Engineer: The target is the head-to-tail stopper: MPDIYDRAKATVARNLAPRSRGGKGLELILRRTTEGEYDPETSGSTGGATIDYEGSGFRESYALKDIDGTLIKHGDFKIMISPVLLNGDDMPRPTTQDIVLFDGETYTINSVDPMDYAGLAVGFYVQARK

The starting minibinder is: SYVYSESMEYLAMLFVLMAKGFPIDEDIFEIAVREMRDEGYSAEEILEGLENARIYLEEKGEKESLEKYRKNREMVVAVIRRLQ

The two are predicted to dock like this:
């Protein structure tokens, strides 16, 4: 029988799936860029890699009472990121160095809160800033 | 009973996720509650499991999640009572 965490993860993934797949979410991209290394022997860049993780998620506004202009700024959003990619593989844990492309907008990540129960993450909640 | 099953832990986890803002449909809770009833859990035992989810959120200091917990709890309680 599947683990309760696998079941919870599947439930979250189904609900955060794009609307075209019967979920409540939209497609998004988690973009991760690694630093490149200079290769003096080729005089070329062994450039950093940019990896696009195609997933899905749901965007929500912060309540006005929570916007303080320092930690949470006007125009910040909460983005709930599905624990799975569109291809069914696991979504890597977002970092504050990652970029989110959502609904035609580009966001930086100010903070990451894994959506977990008993220490096992079954989704991700990021504070997204334009 | 104080003995937690996988079914009770699953329900509590769904509730915590919903309280954190994940959109969890009512029919998912209905299925989870029916599984617990089929295993012989009473409505009172199921409600006890939800109380543990509230305690977890309180211990984590999740003020915003606790606010959403209260709203979502009413929906889940209604599901539990409908299936009695």
């Amino acid at each position: 029988m599947p683990d309760i965490y696998d079941r919870a993860k599947a439930t979250v993934a189904r609900n955060l799936a794009p609307r075209s797949r019967g979920g409540k979410g939209l497609e998004l991209i988690l973009r991760r860029t690694t630093e490149g290394e200079y290769d003096p022997e080729t005089s070329g860049s062994t450039g950093g890699a940019t990896i696009d993780y195609e997933g899905s998620g749901f965007r929500e506004s912060y309540a006005l009472k929570d916007i303080d202009g320092t930690l949470i700024k006007h125009g910040d959003f909460k983005i709930m990121i599905s624990p799975v990619l569109l291809n069914g593989d696991d979504m890597p844990r977002p970092t504050t160095q990652d970029i989110v492309l959502f609904d035609g907008e580009t966001y930086t990540i100010n903070s990451v809160d894994p959506m977990d129960y008993a220490g096992l993450a079954v989704g991700f909640y990021v504070q997204a800033r334009k | 009973s104080y003995v937690y099953s996988e079914s009770m832990e699953y329900l509590a986890m769904l509730f915590v996720l919903m309280a954190k803002g994940f959109p969890i449909d009512e029919d998912i809770f209905e299925i989870a509650v029916r599984e617990m009833r089929d295993e012989g859990y009473s409505a009172e035992e199921i409600l006890e499991g939800l109380e543990n989810a509230r305690i977890y959120l309180e211990e984590k200091g999740e003020k915003e999640s606790l606010e959403k917990y209260r709203k979502n709890r009413e929906m889940v309680v209604a599901v539990i009572r409908r299936l009695q």

Analyst: All structures and binding outcomes here are computed predictions, not measurements.

Engineer: If the starting design acquires F22W, which way would binding move?

Analyst: Downward, most likely. The binder's loop residue Phe22 rests against the target's Val12, Leu16, Met80, Met115 and Gly123. With tryptophan, no reliable binding pose emerges, perhaps because the larger ring overfills this hydrophobic patch.

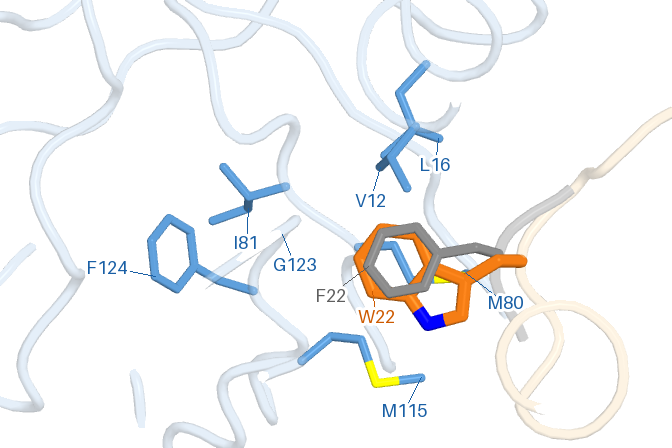
F22W near target Val12, Leu16, Met80 and Met115, with the old side chain gray, the new one orange and target residues blue. Throughout, dashed lines are the polar contacts of just the one model drawn; the text counts only contacts that most of the models share.

Engineer: What's A12L+F22V likely to do to binding?

Analyst: Likely nothing. In the binder's first helix, Ala12 only grazes target Tyr117, and leucine finds no lasting contact. Val22 retains target Val12 and Met115, while binder Pro23 gains target Phe58 and binder Tyr10 loses target Ile4 and Ala8. The starting design stays.

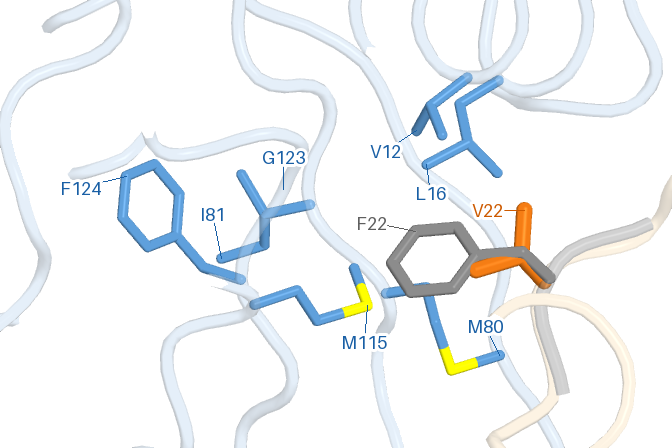
F22V beside target Val12, Leu16, Met80 and Met115.

Engineer: Is I24T+Y56I worth synthesizing for tighter binding?

Analyst: No, it is predicted to bind worse. Binder Ile24, in the loop, brushes target Thr11 and Asn15, and binder Tyr56, in the third helix, brushes target Asp116 and Tyr117. The candidate has no dependable pose, which such light contacts don't explain.

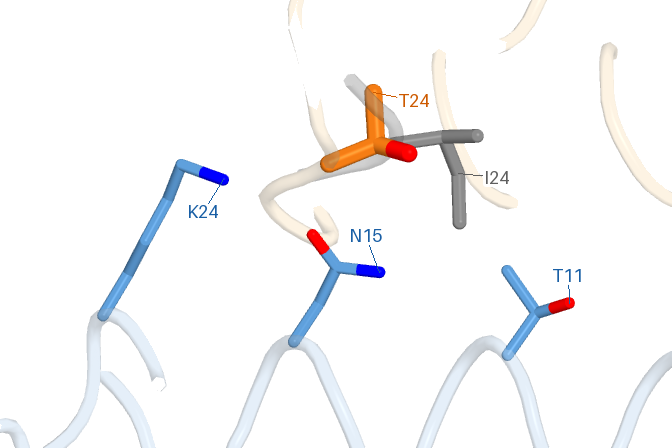
I24T beside target Thr11, Asn15 and Lys24.

Engineer: In which direction does L17A+K20Y push binding?

Analyst: Downward, by prediction. Both sit in the first helix and contact target Met115, with Leu17 also reaching target Val122. The candidate cannot be placed with confidence. Alanine may leave a hydrophobic gap, or tyrosine may crowd the site.

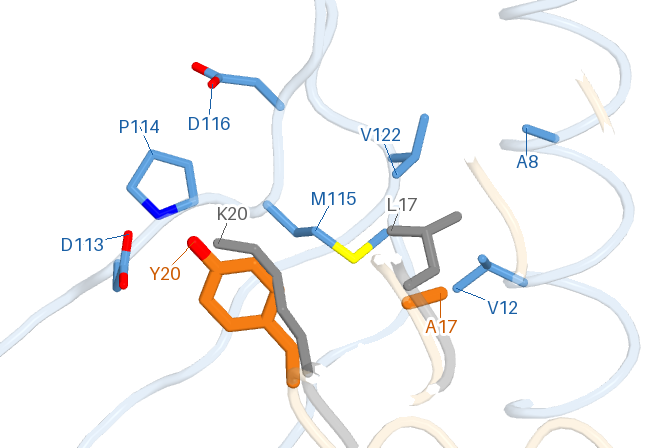
L17A+K20Y near target Met115, Asp116 and Val122.

Engineer: Does A12L+V16D hurt binding?

Analyst: No, predicted binding is essentially unchanged, so neither mutation is kept. In the first helix, Val16 skims target Tyr117, whereas aspartate hydrogen-bonds to it. Leu12 again has no stable partner. Binder Glu9 and Pro23 gain contacts, but binder Leu17 loses target Val122, so the changes may cancel.

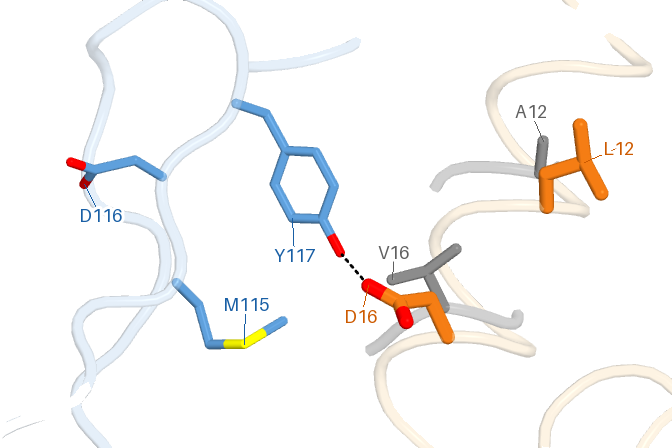
A12L+V16D near target Met115, Asp116 and Tyr117.

Engineer: E9Q+Y10E: keep or toss?

Analyst: Toss; modelled binding worsens. In the first helix, Glu9 and Tyr10 both lie against target Ile4. Tyr10 also covers target Arg7 and Ala8 and hydrogen-bonds to Thr11. The candidate has no convincing pose, plausibly from losing that ring, though Gln9 could contribute.

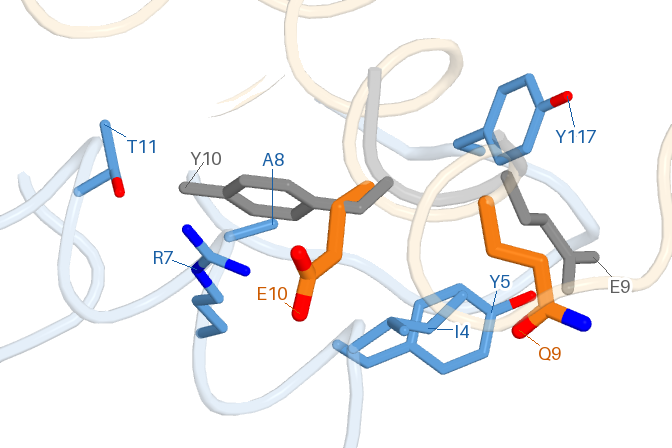
E9Q+Y10E laid onto the earlier pose, near target Ile4, Arg7, Ala8 and Thr11.

Engineer: Suppose the best design so far acquires A12K+F22D. Where would binding go?

Analyst: Downward, most likely, and the pose becomes uncertain. Aspartate in place of Phe22 would bring a charge to the target's hydrophobic patch, which is usually costly. Lys12 adds another charge near target Tyr117, so the blame can't be assigned.

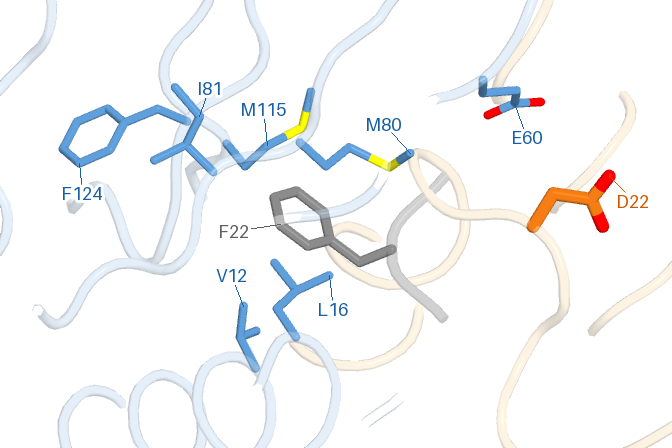
F22D laid onto the earlier pose, near target Val12, Glu60, Met80 and Met115.

Engineer: What's F22V alone likely to do?

Analyst: Likely nothing, so the starting design stays. Valine holds target Val12 and Met115 but gives up Leu16, Met80 and Gly123, and binder Lys20 slips off Met115. A small hydrophobic side chain seems sufficient here.

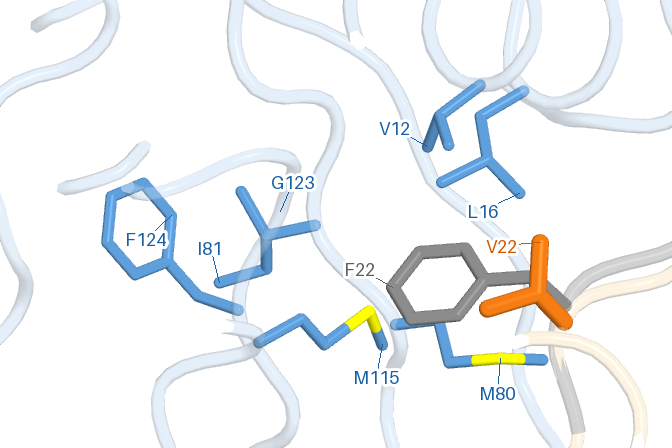
F22V among target Val12, Leu16, Met80 and Met115.

Engineer: Is Y10R worth making if I want tighter binding?

Analyst: No, it is expected to bind worse. Tyr10 lies along the target helix from Ile4 to Thr11, and with arginine no clear pose remains. That suggests the ring matters, or that a positive charge is unwelcome beside target Arg7.

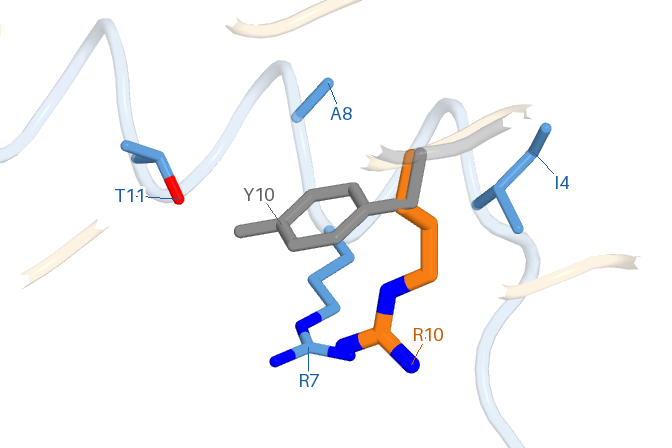
Y10R laid onto the earlier pose, near target Ile4, Arg7, Ala8 and Thr11.

Engineer: Which way does Y10E+M13L push binding?

Analyst: Downward in the predictions, with no trustworthy pose. Besides removing the Tyr10 ring, it puts a branched side chain where the first helix's flexible Met13 fits against target Tyr5, Ala8 and Tyr117. Each replacement of Tyr10 so far accompanies a drop, so Leu13 may not be at fault.

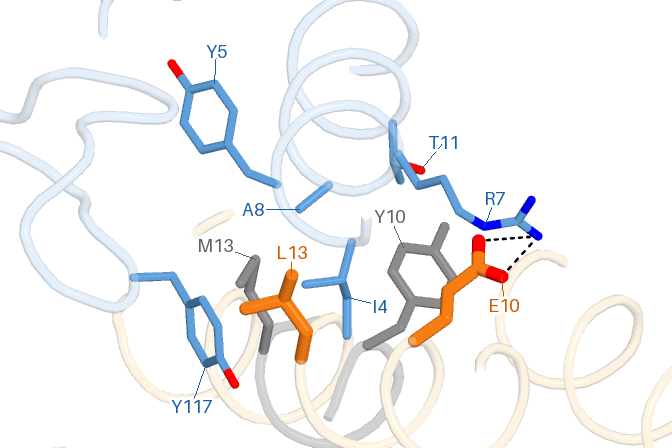
Y10E+M13L near target Tyr5, Arg7, Ala8 and Tyr117.

Engineer: Does V16H hurt binding?

Analyst: No, it is predicted to help greatly, and this becomes the best design so far. Histidine hydrogen-bonds to target Tyr117, which valine hardly reaches, and the pose shifts. Binder Glu6 replaces Glu35 in a salt bridge to target Arg7, binder Glu9 meets target Tyr5, and the binder's Pro23 backbone hydrogen-bonds to target Asn15. Binder Glu62 and Glu64 also move clear of the target's like-charged Asp113 and Asp66. Since Asp16 also bonds to Tyr117 without a gain, the repositioning may matter more than that bond.

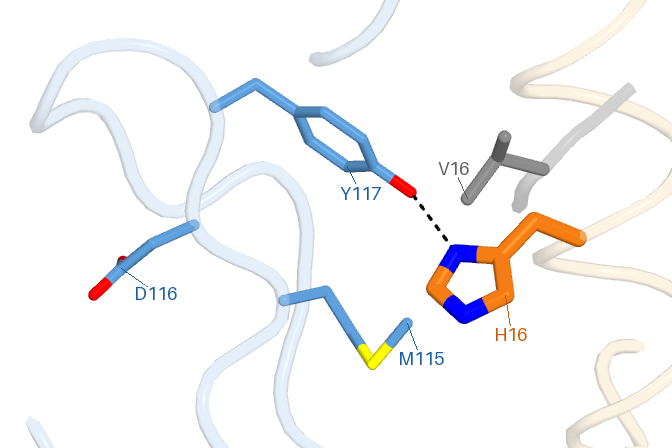
V16H beside target Met115, Asp116 and Tyr117.

Engineer: E9R: keep or toss, binding-wise?

Analyst: Toss; computed binding worsens. Glu9 now touches target Ile4 and Tyr5 and hydrogen-bonds to the latter. Arginine stays against Tyr5 and pairs with target Asp3, but loses Ile4 and the hydrogen bond, while binder Glu6 loses target Arg7. The new salt bridge apparently doesn't cover those costs.

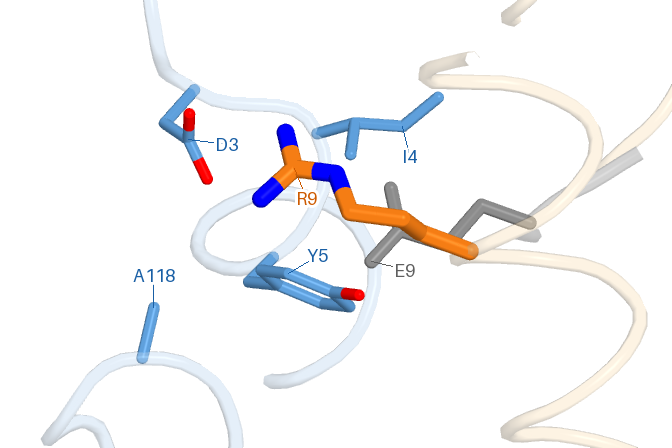
E9R beside target Asp3, Ile4 and Tyr5.

Engineer: If the best design so far takes on F22D+I28Y, how would binding move?

Analyst: Sharply downward, most likely, with no settled pose. Aspartate again replaces the ring on the hydrophobic patch. In the second helix, Ile28 nestles against target Thr11 and Asn15, where tyrosine may be too bulky. Either could be responsible.

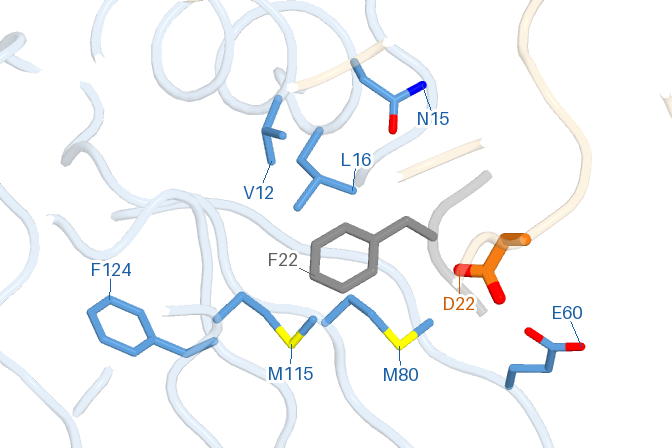
F22D laid onto the earlier pose, near target Val12, Leu16, Met80 and Met115.

Engineer: What's S7A+F22V likely to do to binding?

Analyst: Likely enhance it, so both mutations join His16. Position 7, in the first helix, has no lasting target contact as serine or alanine. Val22 trades the ring's broad contact for target Asn15 and Met115. Binder Met13, His16 and Leu17 gain packing against target Arg7, Tyr117 and Thr11, respectively, while binder Glu6 and Glu9 lose target Arg7 and Tyr5. Alanine may stabilize the helix, but F22V's neutral result comes from a design without His16, so neither earns sole credit.

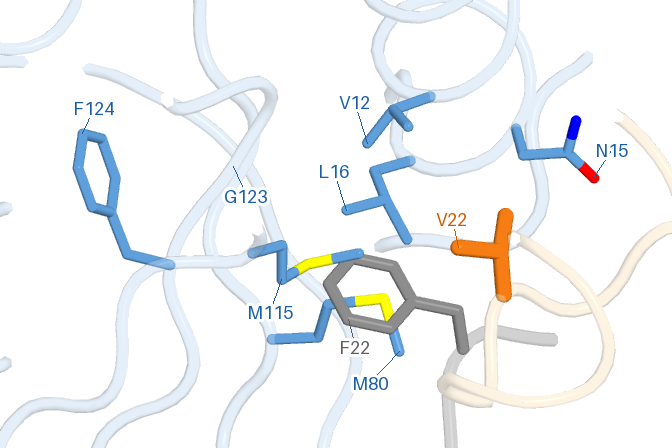
F22V near target Val12, Asn15 and Met115.

Engineer: Is H16V+D38E worth synthesizing for tighter binding?

Analyst: Yes, predicted binding improves, and both are carried forward. The restored Val16 sits against target Tyr117 just as histidine does, and binder Pro23 gains target Leu16. Neither acid at position 38, in the second helix, holds a target contact. The contacts don't clearly explain the gain, but histidine appears dispensable in this design.

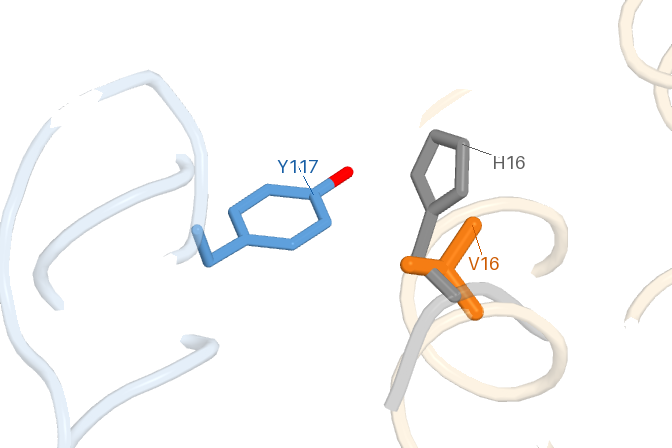
H16V beside target Tyr117.

Engineer: In which direction does E35D+E39F push binding?

Analyst: Steeply downward, by prediction. Both second-helix glutamates form salt bridges with target Arg7, and Glu39 also touches target Met1. The candidate lacks a reliable pose. Aspartate may be too short to reach the arginine, and phenylalanine has no charge to offer it.

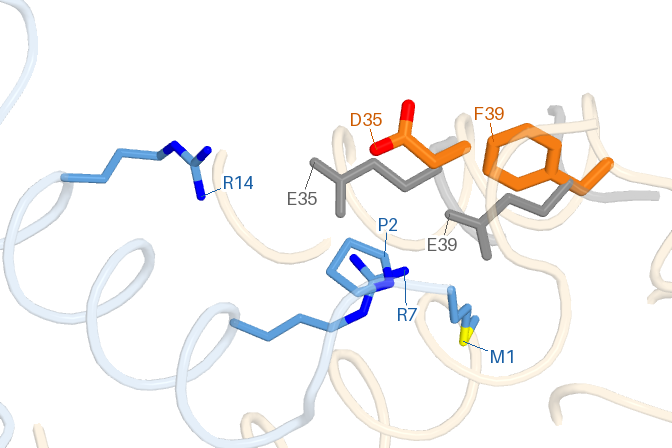
E35D+E39F laid onto the earlier pose, near target Met1, Arg7 and Arg14.

Engineer: Does I31D+R70K hurt binding?

Analyst: Yes, modelled binding falls a long way, and the pose is unresolved. Ile31, in the second helix, leans on target Arg14, while Arg70, in the fourth, has no steady target partner. Aspartate might seem a match for arginine, but nonpolar packing may be worth more here, assuming Lys70 is harmless.

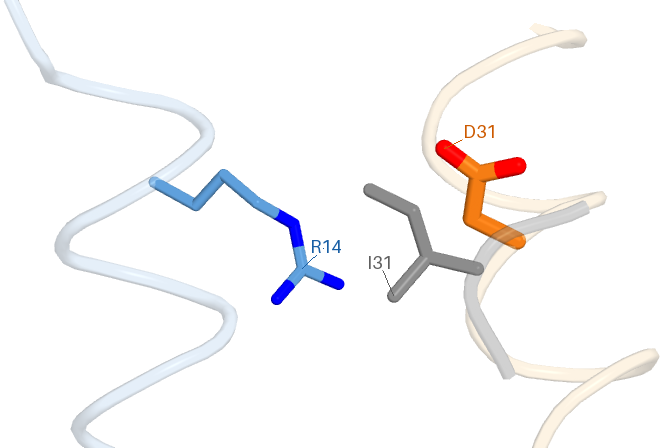
I31D beside target Arg14.

Engineer: G21N+E35W: keep or toss?

Analyst: Toss; predicted binding is far worse, with no credible pose. Tryptophan cannot reproduce Glu35's salt bridge to target Arg7. Binder Gly21 only grazes target Met80, but its flexibility may help shape the loop, so both mutations are suspect.

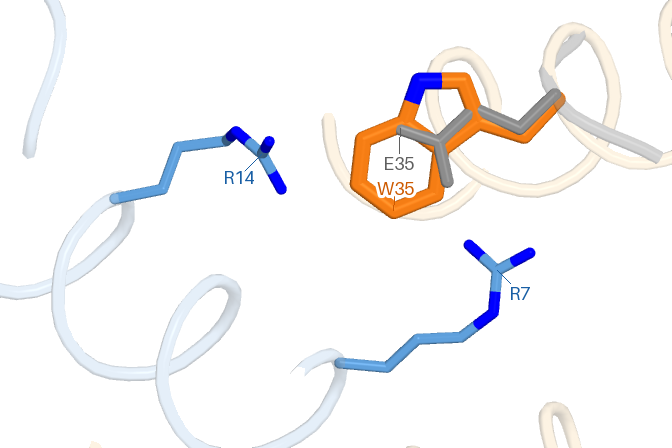
E35W laid onto the earlier pose, near target Arg7 and Arg14.

Engineer: If the best design so far acquires D25K, which way would binding move?

Analyst: Probably nowhere, so it isn't kept. This loop position now scarcely reaches target Lys24 with either side chain, which may be why reversing the charge matters so little.

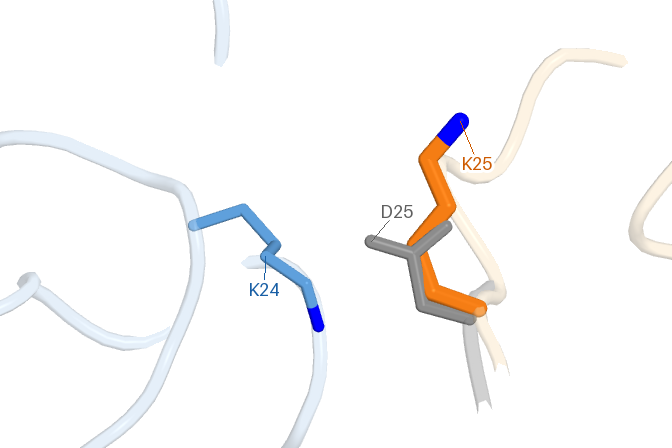
D25K beside target Lys24.

Engineer: Which design comes out best overall?

Analyst: The one carrying S7A+F22V+D38E, with position 16 back at valine. It is predicted to bind far better than the start, with a confidently modelled interface: SYVYSEAMEYLAMLFVLMAKGVPIDEDIFEIAVREMREEGYSAEEILEGLENARIYLEEKGEKESLEKYRKNREMVVAVIRRLQ

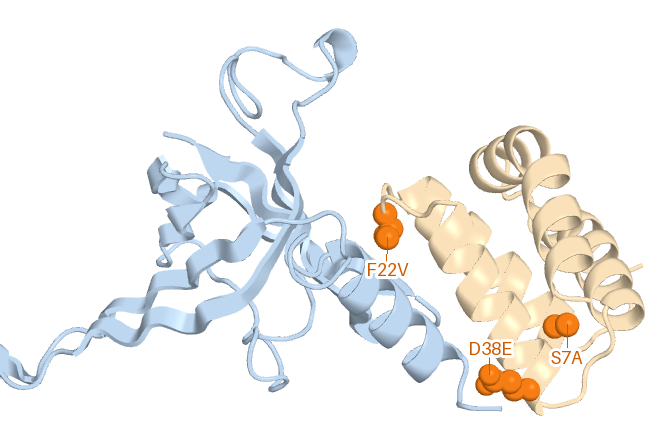
The final complex, with the target pale blue, the binder pale orange and side chains that differ from the start as orange spheres.

Engineer: What does this target want from a binder?

Analyst: The predictions favor a largely hydrophobic first-helix face, with Tyr10, Met13 and Leu17 along the target helix from Ile4 to Val12. At its edge, Glu9 does better than arginine. Position 16 meets target Tyr117, and whether histidine helps there seems to depend on the rest of the design. In the loop, position 22 suits valine or phenylalanine against target Met115. In the second helix, they favor nonpolar Ile28 and Ile31 against target Arg14, and glutamates at 35 and 39 facing target Arg7.

They disfavor tryptophan at binder position 22 and arginine at 10. On the less certain evidence of paired mutations, they also disfavor acids at 10, 22 or 31, shrinking Leu17, and shortening or removing the glutamates that hold target Arg7.